The target is a BrnT family toxin from Coriobacteriia.

Target sequence: MRFERDSAKSEGNMRKRKVSFEESIEIWDDPDLMVVHAKRKGEKRLMAIGRTYTMLLSVVHTEGGEETIRVISARRATERERKSHKRNAHR

Starting nanobody, numbered sequentially along the chain: EVQLVESGGGLVQPGGSLRLSCVGSGRDFSLLNVGWYRQAPGQEPEFLARINYFGITKYADSVKGRFTISRDLAKSTVYLQMDYLKPEDTAVYYCNAFNFLDNEEAWGQGTQVTVSS

All structures and binding effects described here come from computation, not from experiment.

## Design 1: position 54

With p.Phe54Tyr in the nanobody's CDR2, predicted affinity increases. Phe54 lies against the target's Met1, Trp28, Leu33, Val35, His61 and Ile69. Tyrosine keeps the nonpolar contacts and forms hydrogen bonds to target His61 and Glu63, so its hydroxyl probably satisfies the polar edge of a hydrophobic site. This design becomes the reference.

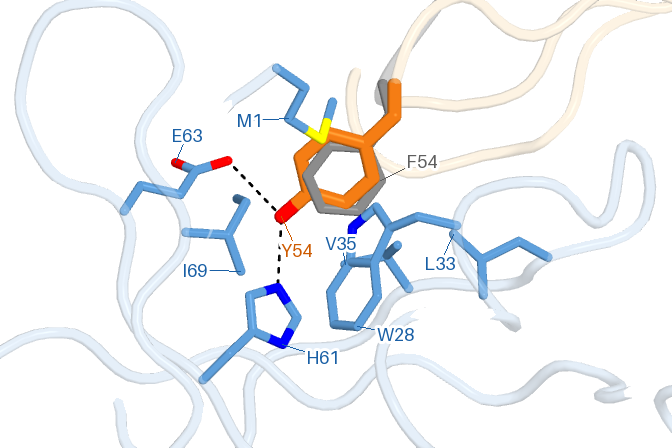
The p.Phe54Tyr site, with the old side chain gray, the new one orange and target residues, including Trp28, His61 and Glu63, blue. Throughout, dashed lines are the polar contacts of just the one model drawn; the text follows the consensus of the predictions, so the two can differ.

## Design 2: position 28

Predicted affinity decreases with p.Asp28Arg in CDR1. The aspartate forms a hydrogen bond to target His37 and a salt bridge to target Arg40, whereas arginine only grazes His37. Contacts change elsewhere too, but a positive charge near Arg40 is a plausible cause. Asp28 stays.

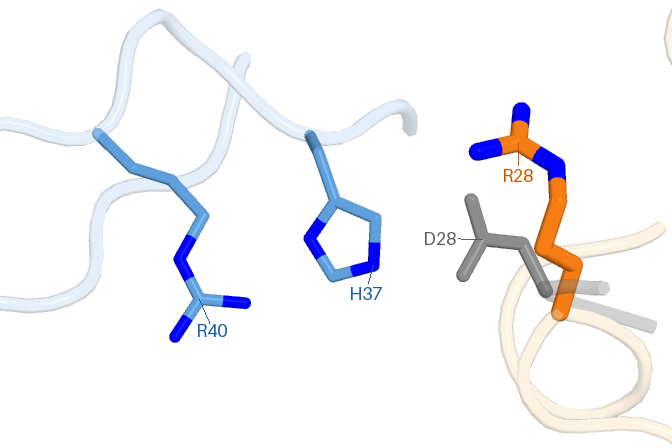
The p.Asp28Arg substitution with target His37 and Arg40.

## Design 3: position 52

The CDR2 substitution p.Asn52Ile sharply decreases predicted affinity. Asn52 hydrogen-bonds to the backbone of target Asp30. Isoleucine cannot do so and rests against target Leu33 instead, while the nanobody's Tyr54 loses its bond to target Glu63. The small polar side chain may help to seat the whole loop, and it is retained.

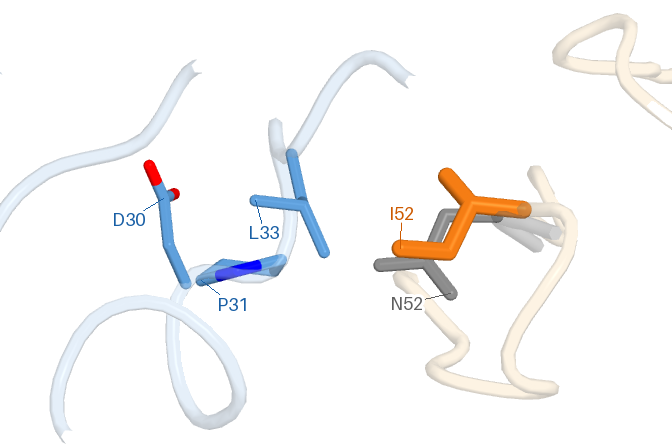
The p.Asn52Ile substitution beside target Asp30, Pro31 and Leu33.

## Design 4: position 100

In CDR3, p.Phe100Trp leaves predicted affinity essentially unchanged. Both rings cover the target's Met34, Val36, Ile49, Glu81 and Ser84, and the nanobody's Asn103 loses a hydrogen bond to Ser84. The larger ring seems to fit without adding anything, and the reference keeps Phe100.

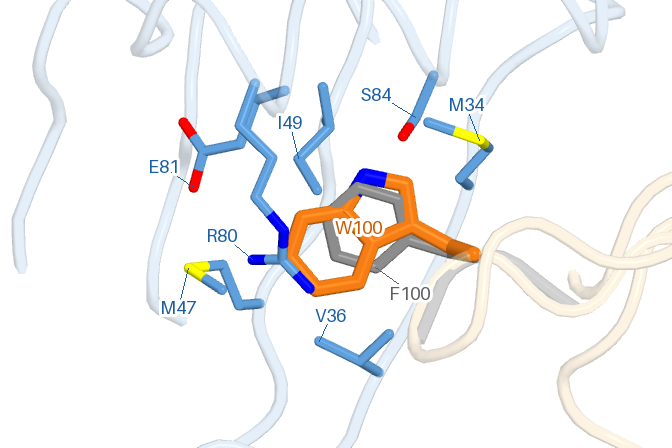
The p.Phe100Trp substitution among target residues including Met34, Val36 and Ile49.

## Design 5: position 105

Predicted affinity holds steady with p.Glu105Tyr in CDR3. Glutamate leans on target Arg91, while tyrosine hydrogen-bonds to the backbone of target Arg87 and Asn88. The nanobody's Asn33, Tyr37 and Arg50 lose their bonds to Arg91, so gains and losses may cancel. Glu105 remains.

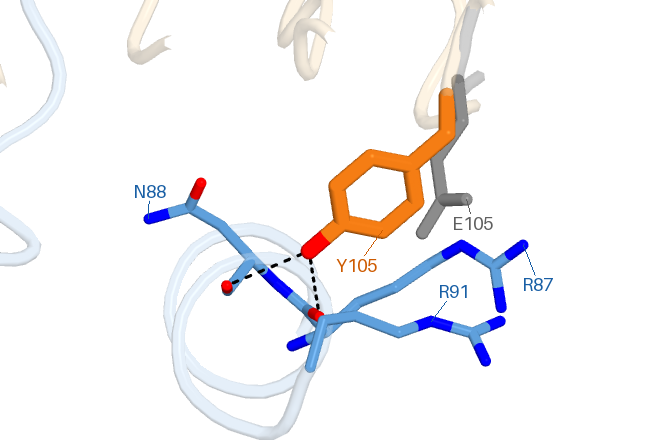
The p.Glu105Tyr substitution with target Arg87, Asn88 and Arg91.

## Design 6: position 52

With p.Asn52Arg, predicted affinity decreases steeply. The complex cannot be modelled reliably, so there are no new contacts to compare with asparagine's bond to the target's Asp30 backbone. Arginine may simply be too long for this spot. The reference is unchanged.

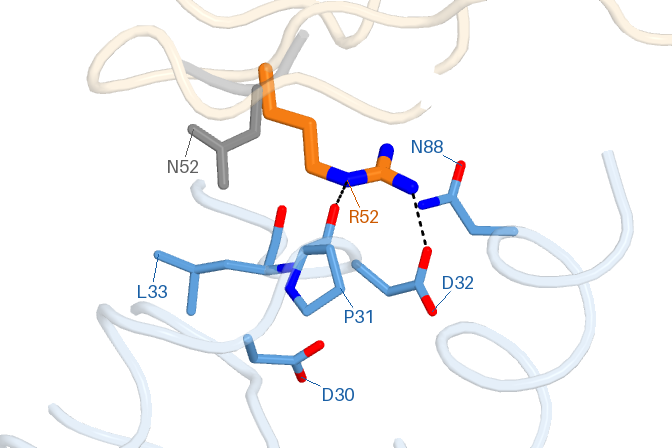
The p.Asn52Arg substitution near target Asp30, Pro31, Asp32 and Leu33.

## Design 7: position 56

Introducing p.Ile56Val into CDR2 increases predicted affinity. Valine is shorter by one carbon but touches target Pro31 just as isoleucine does. Elsewhere, the nanobody's Arg27 no longer sits near the like-charged target Arg40, though the nanobody's Asp28 also loses its salt bridge to that residue. These contacts do not clearly explain the gain. This design, carrying Tyr54 and Val56, is the new reference.

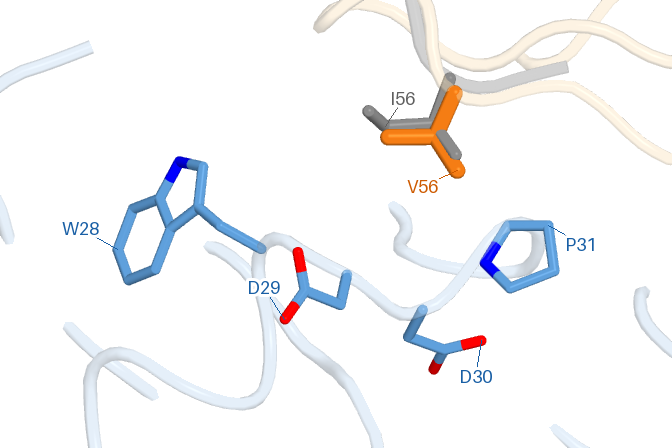
The p.Ile56Val substitution beside target Trp28, Asp29, Asp30 and Pro31.

## Design 8: position 58

There is no appreciable change in predicted affinity with p.Lys58Arg in CDR2. Either side chain contacts target Pro31 and forms a salt bridge with target Asp32. Lysine's hydrogen bond to the backbone of target Ala89 disappears, apparently at little cost. Lys58 is kept.

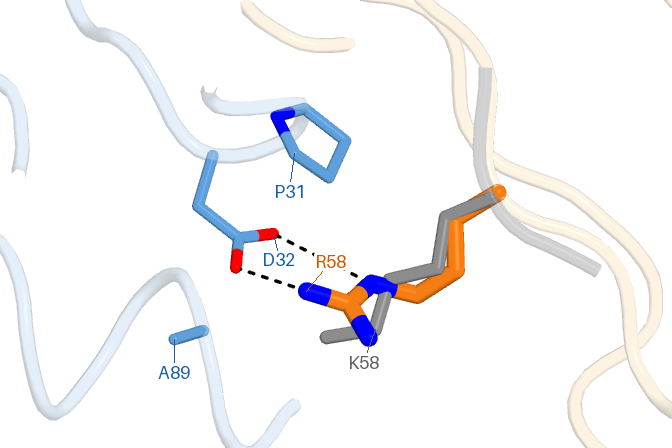
The p.Lys58Arg substitution with target Pro31, Asp32 and Ala89.

## Design 9: position 98

After p.Phe98Leu in CDR3, predicted affinity is about the same. Leucine still meets the target's Arg87, Asn88 and Arg91 but no longer reaches Met34, and the nanobody's Phe100 loses contact with target Ile49, Glu81 and Ser84. Complete coverage of this surface appears unnecessary. The reference retains Phe98.

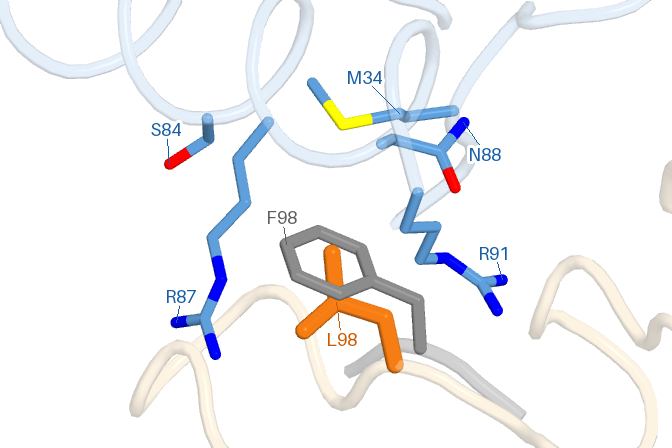
The p.Phe98Leu substitution with target Met34, Arg87, Asn88 and Arg91.

## Design 10: position 52

A large decrease in predicted affinity follows p.Asn52Val. Valine touches target Asp32 and Leu33 but gives up the hydrogen bond to the target's Asp30 backbone. Because valine is close to asparagine in size, bulk alone is an unlikely explanation, and the site probably needs a side chain that is both short and polar. Asn52 stays.

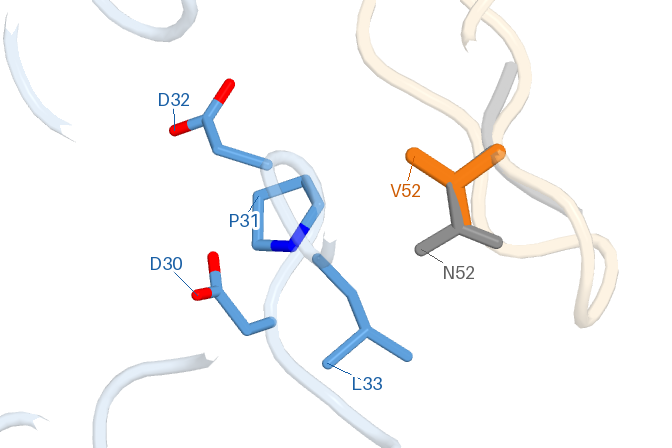
The p.Asn52Val substitution beside target Asp30, Asp32 and Leu33.

## Design 11: position 101

The CDR3 substitution p.Leu101Ile has no clear effect on predicted affinity. Leucine contacts target Val36, whereas isoleucine makes no lasting contact with the target. That hydrophobic contact therefore seems to contribute little. The reference keeps leucine.

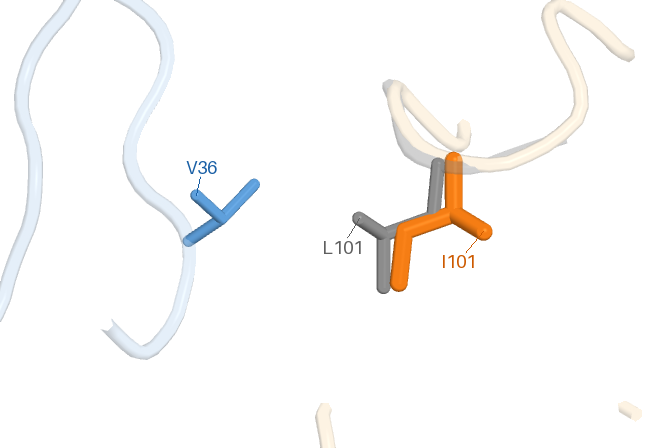
The p.Leu101Ile substitution and target Val36.

## Design 12: position 50

Predicted affinity stays level with p.Arg50Lys in CDR2. Arginine forms a salt bridge to target Asp32 and a hydrogen bond to the backbone of target Arg91, whose positive side chain it also lies against. Lysine preserves the salt bridge and bonds to the backbone of target Asn88 instead, apparently an even exchange. Arg50 remains.

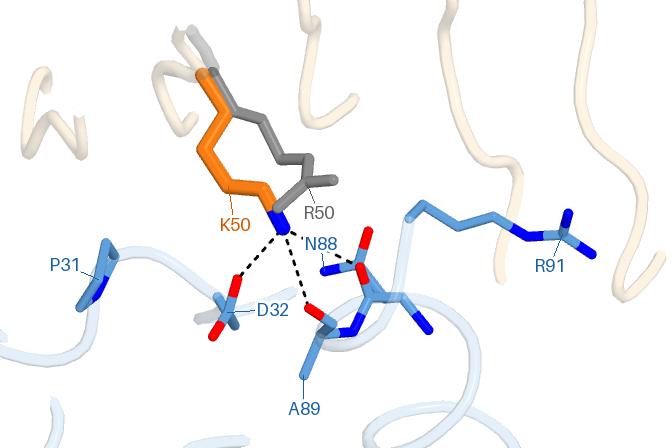
The p.Arg50Lys substitution with target Asp32, Asn88 and Arg91.

## Design 13: position 101

With p.Leu101Gly, predicted affinity is effectively unaltered. Removing the side chain ends the contact with target Val36 and leaves only a glancing touch on target Arg80. Together with the isoleucine result, this suggests that position 101 is peripheral. The substitution is not carried forward.

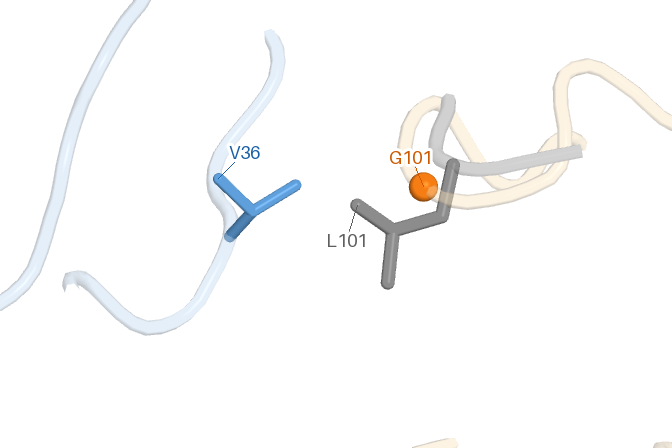
The p.Leu101Gly substitution and target Val36.

## Design 14: position 50

The substitution p.Arg50Gln makes little difference to predicted affinity. Glutamine replaces the salt bridge with a hydrogen bond to target Asp32, and also bonds to target Arg91 and the backbone of target Pro31. A positive charge seems dispensable here, perhaps because a neutral side chain still reaches Asp32 and avoids repelling Arg91. The reference keeps Arg50.

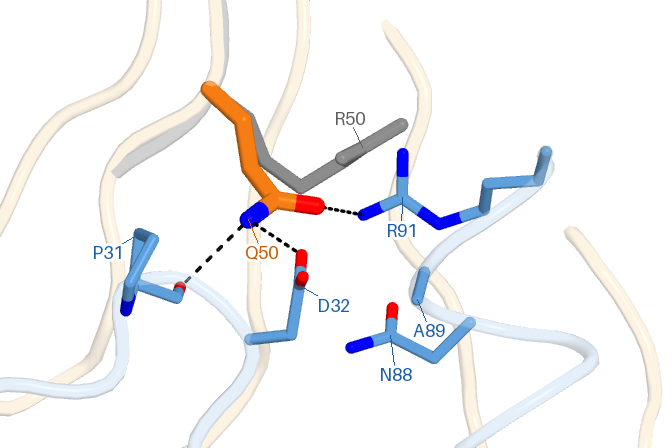
The p.Arg50Gln substitution with target Pro31, Asp32 and Arg91.

## Design 15: position 100

Predicted affinity remains comparable with p.Phe100Gln. Glutamine keeps contact with target Met34 and Val36, loses target Ile49, Glu81 and Ser84, and adds a hydrogen bond to the backbone of target Val35. That bond may offset the smaller contact surface, so an aromatic ring does not appear essential. Phe100 is retained.

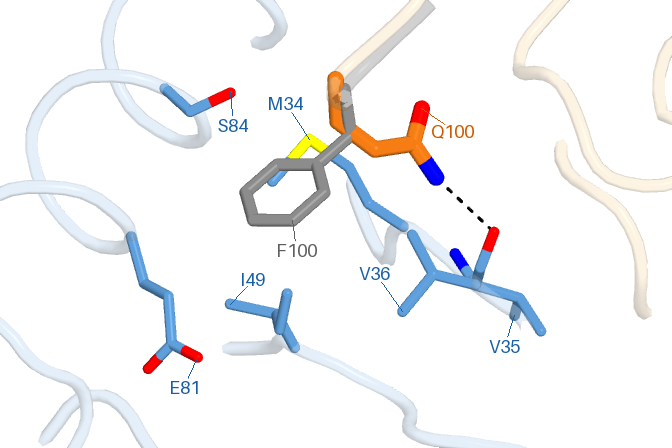
The p.Phe100Gln substitution with target residues including Met34, Val35 and Val36.

## Design 16: position 50

With p.Arg50His comes a large decrease in predicted affinity. Histidine hydrogen-bonds to target Asn88, Arg91 and the Pro31 backbone, but unlike arginine, lysine and glutamine it misses target Asp32. The nanobody also settles in a different position, and its Asp28 and Leu31 lose contact with target His37. A rigid ring may be unable to adapt as the flexible side chains do. The reference stands.

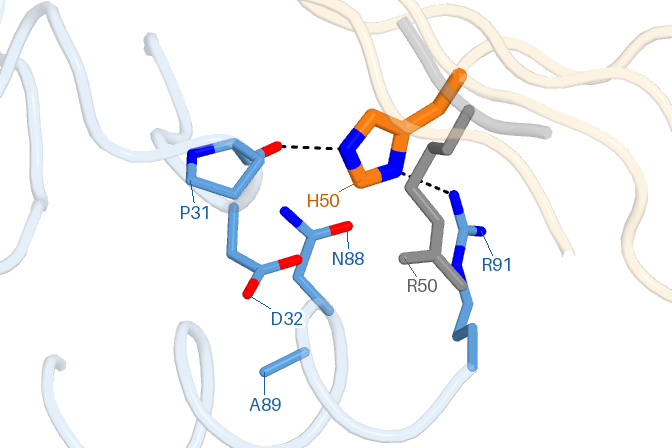
The p.Arg50His substitution with target Pro31, Asp32, Asn88 and Arg91.

## Design 17: position 54

Predicted affinity decreases greatly with p.Tyr54Asn. Asparagine touches target Trp28 and bonds to its backbone, but loses the nonpolar contacts with target Met1, Leu33, Val35 and Ile69 and the hydrogen bonds to target His61 and Glu63. Polarity probably helps here only when a large ring also fills the site. Tyr54 stays.

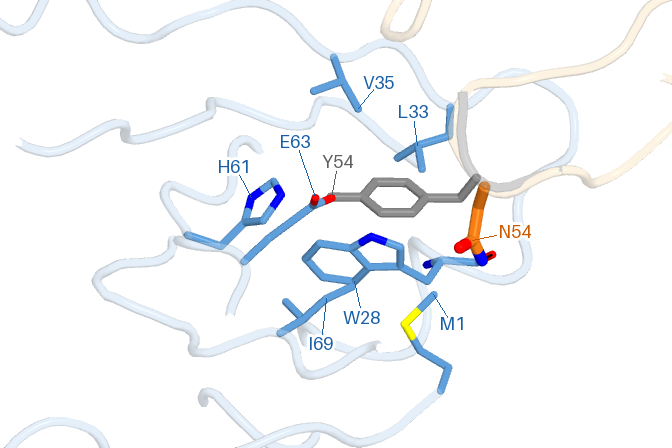
The p.Tyr54Asn substitution among target residues including Trp28, Leu33, His61 and Glu63.

## The resulting nanobody

The best design overall is design 7, p.Phe54Tyr + p.Ile56Val. Its predicted affinity is far higher than that of the starting nanobody, and its interface is modelled with confidence.

Final sequence: EVQLVESGGGLVQPGGSLRLSCVGSGRDFSLLNVGWYRQAPGQEPEFLARINYYGVTKYADSVKGRFTISRDLAKSTVYLQMDYLKPEDTAVYYCNAFNFLDNEEAWGQGTQVTVSS

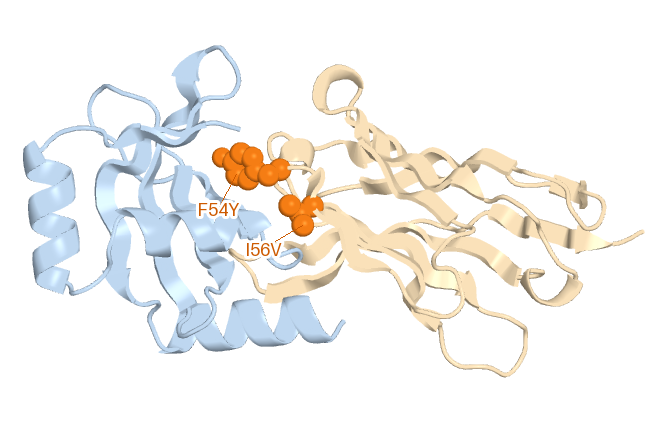
The whole final complex, with the target pale blue, the nanobody pale orange and the substituted side chains, Tyr54 and Val56, as orange spheres.

## What this target wants from a binder

The predictions place the most demanding positions in CDR2. At nanobody position 54 they favor an aromatic ring that fills the site around target Trp28, Leu33, Val35 and Ile69, with a hydroxyl to reach His61 and Glu63. At position 52 they favor asparagine, bonded to the target's Asp30 backbone. Position 50 does best with a flexible polar side chain that reaches target Asp32, whether charged or neutral, and position 58 accepts lysine or arginine against the same aspartate. Valine is preferred to isoleucine at position 56, beside target Pro31.

In CDR1, aspartate suits position 28, near target His37 and Arg40. CDR3 is more permissive: positions 98, 100, 101 and 105 tolerate every substitution tried, with no predicted gain.

The changes to avoid, according to the predictions, are isoleucine, valine or arginine at 52, a small polar residue such as asparagine at 54, histidine at 50 and arginine at 28.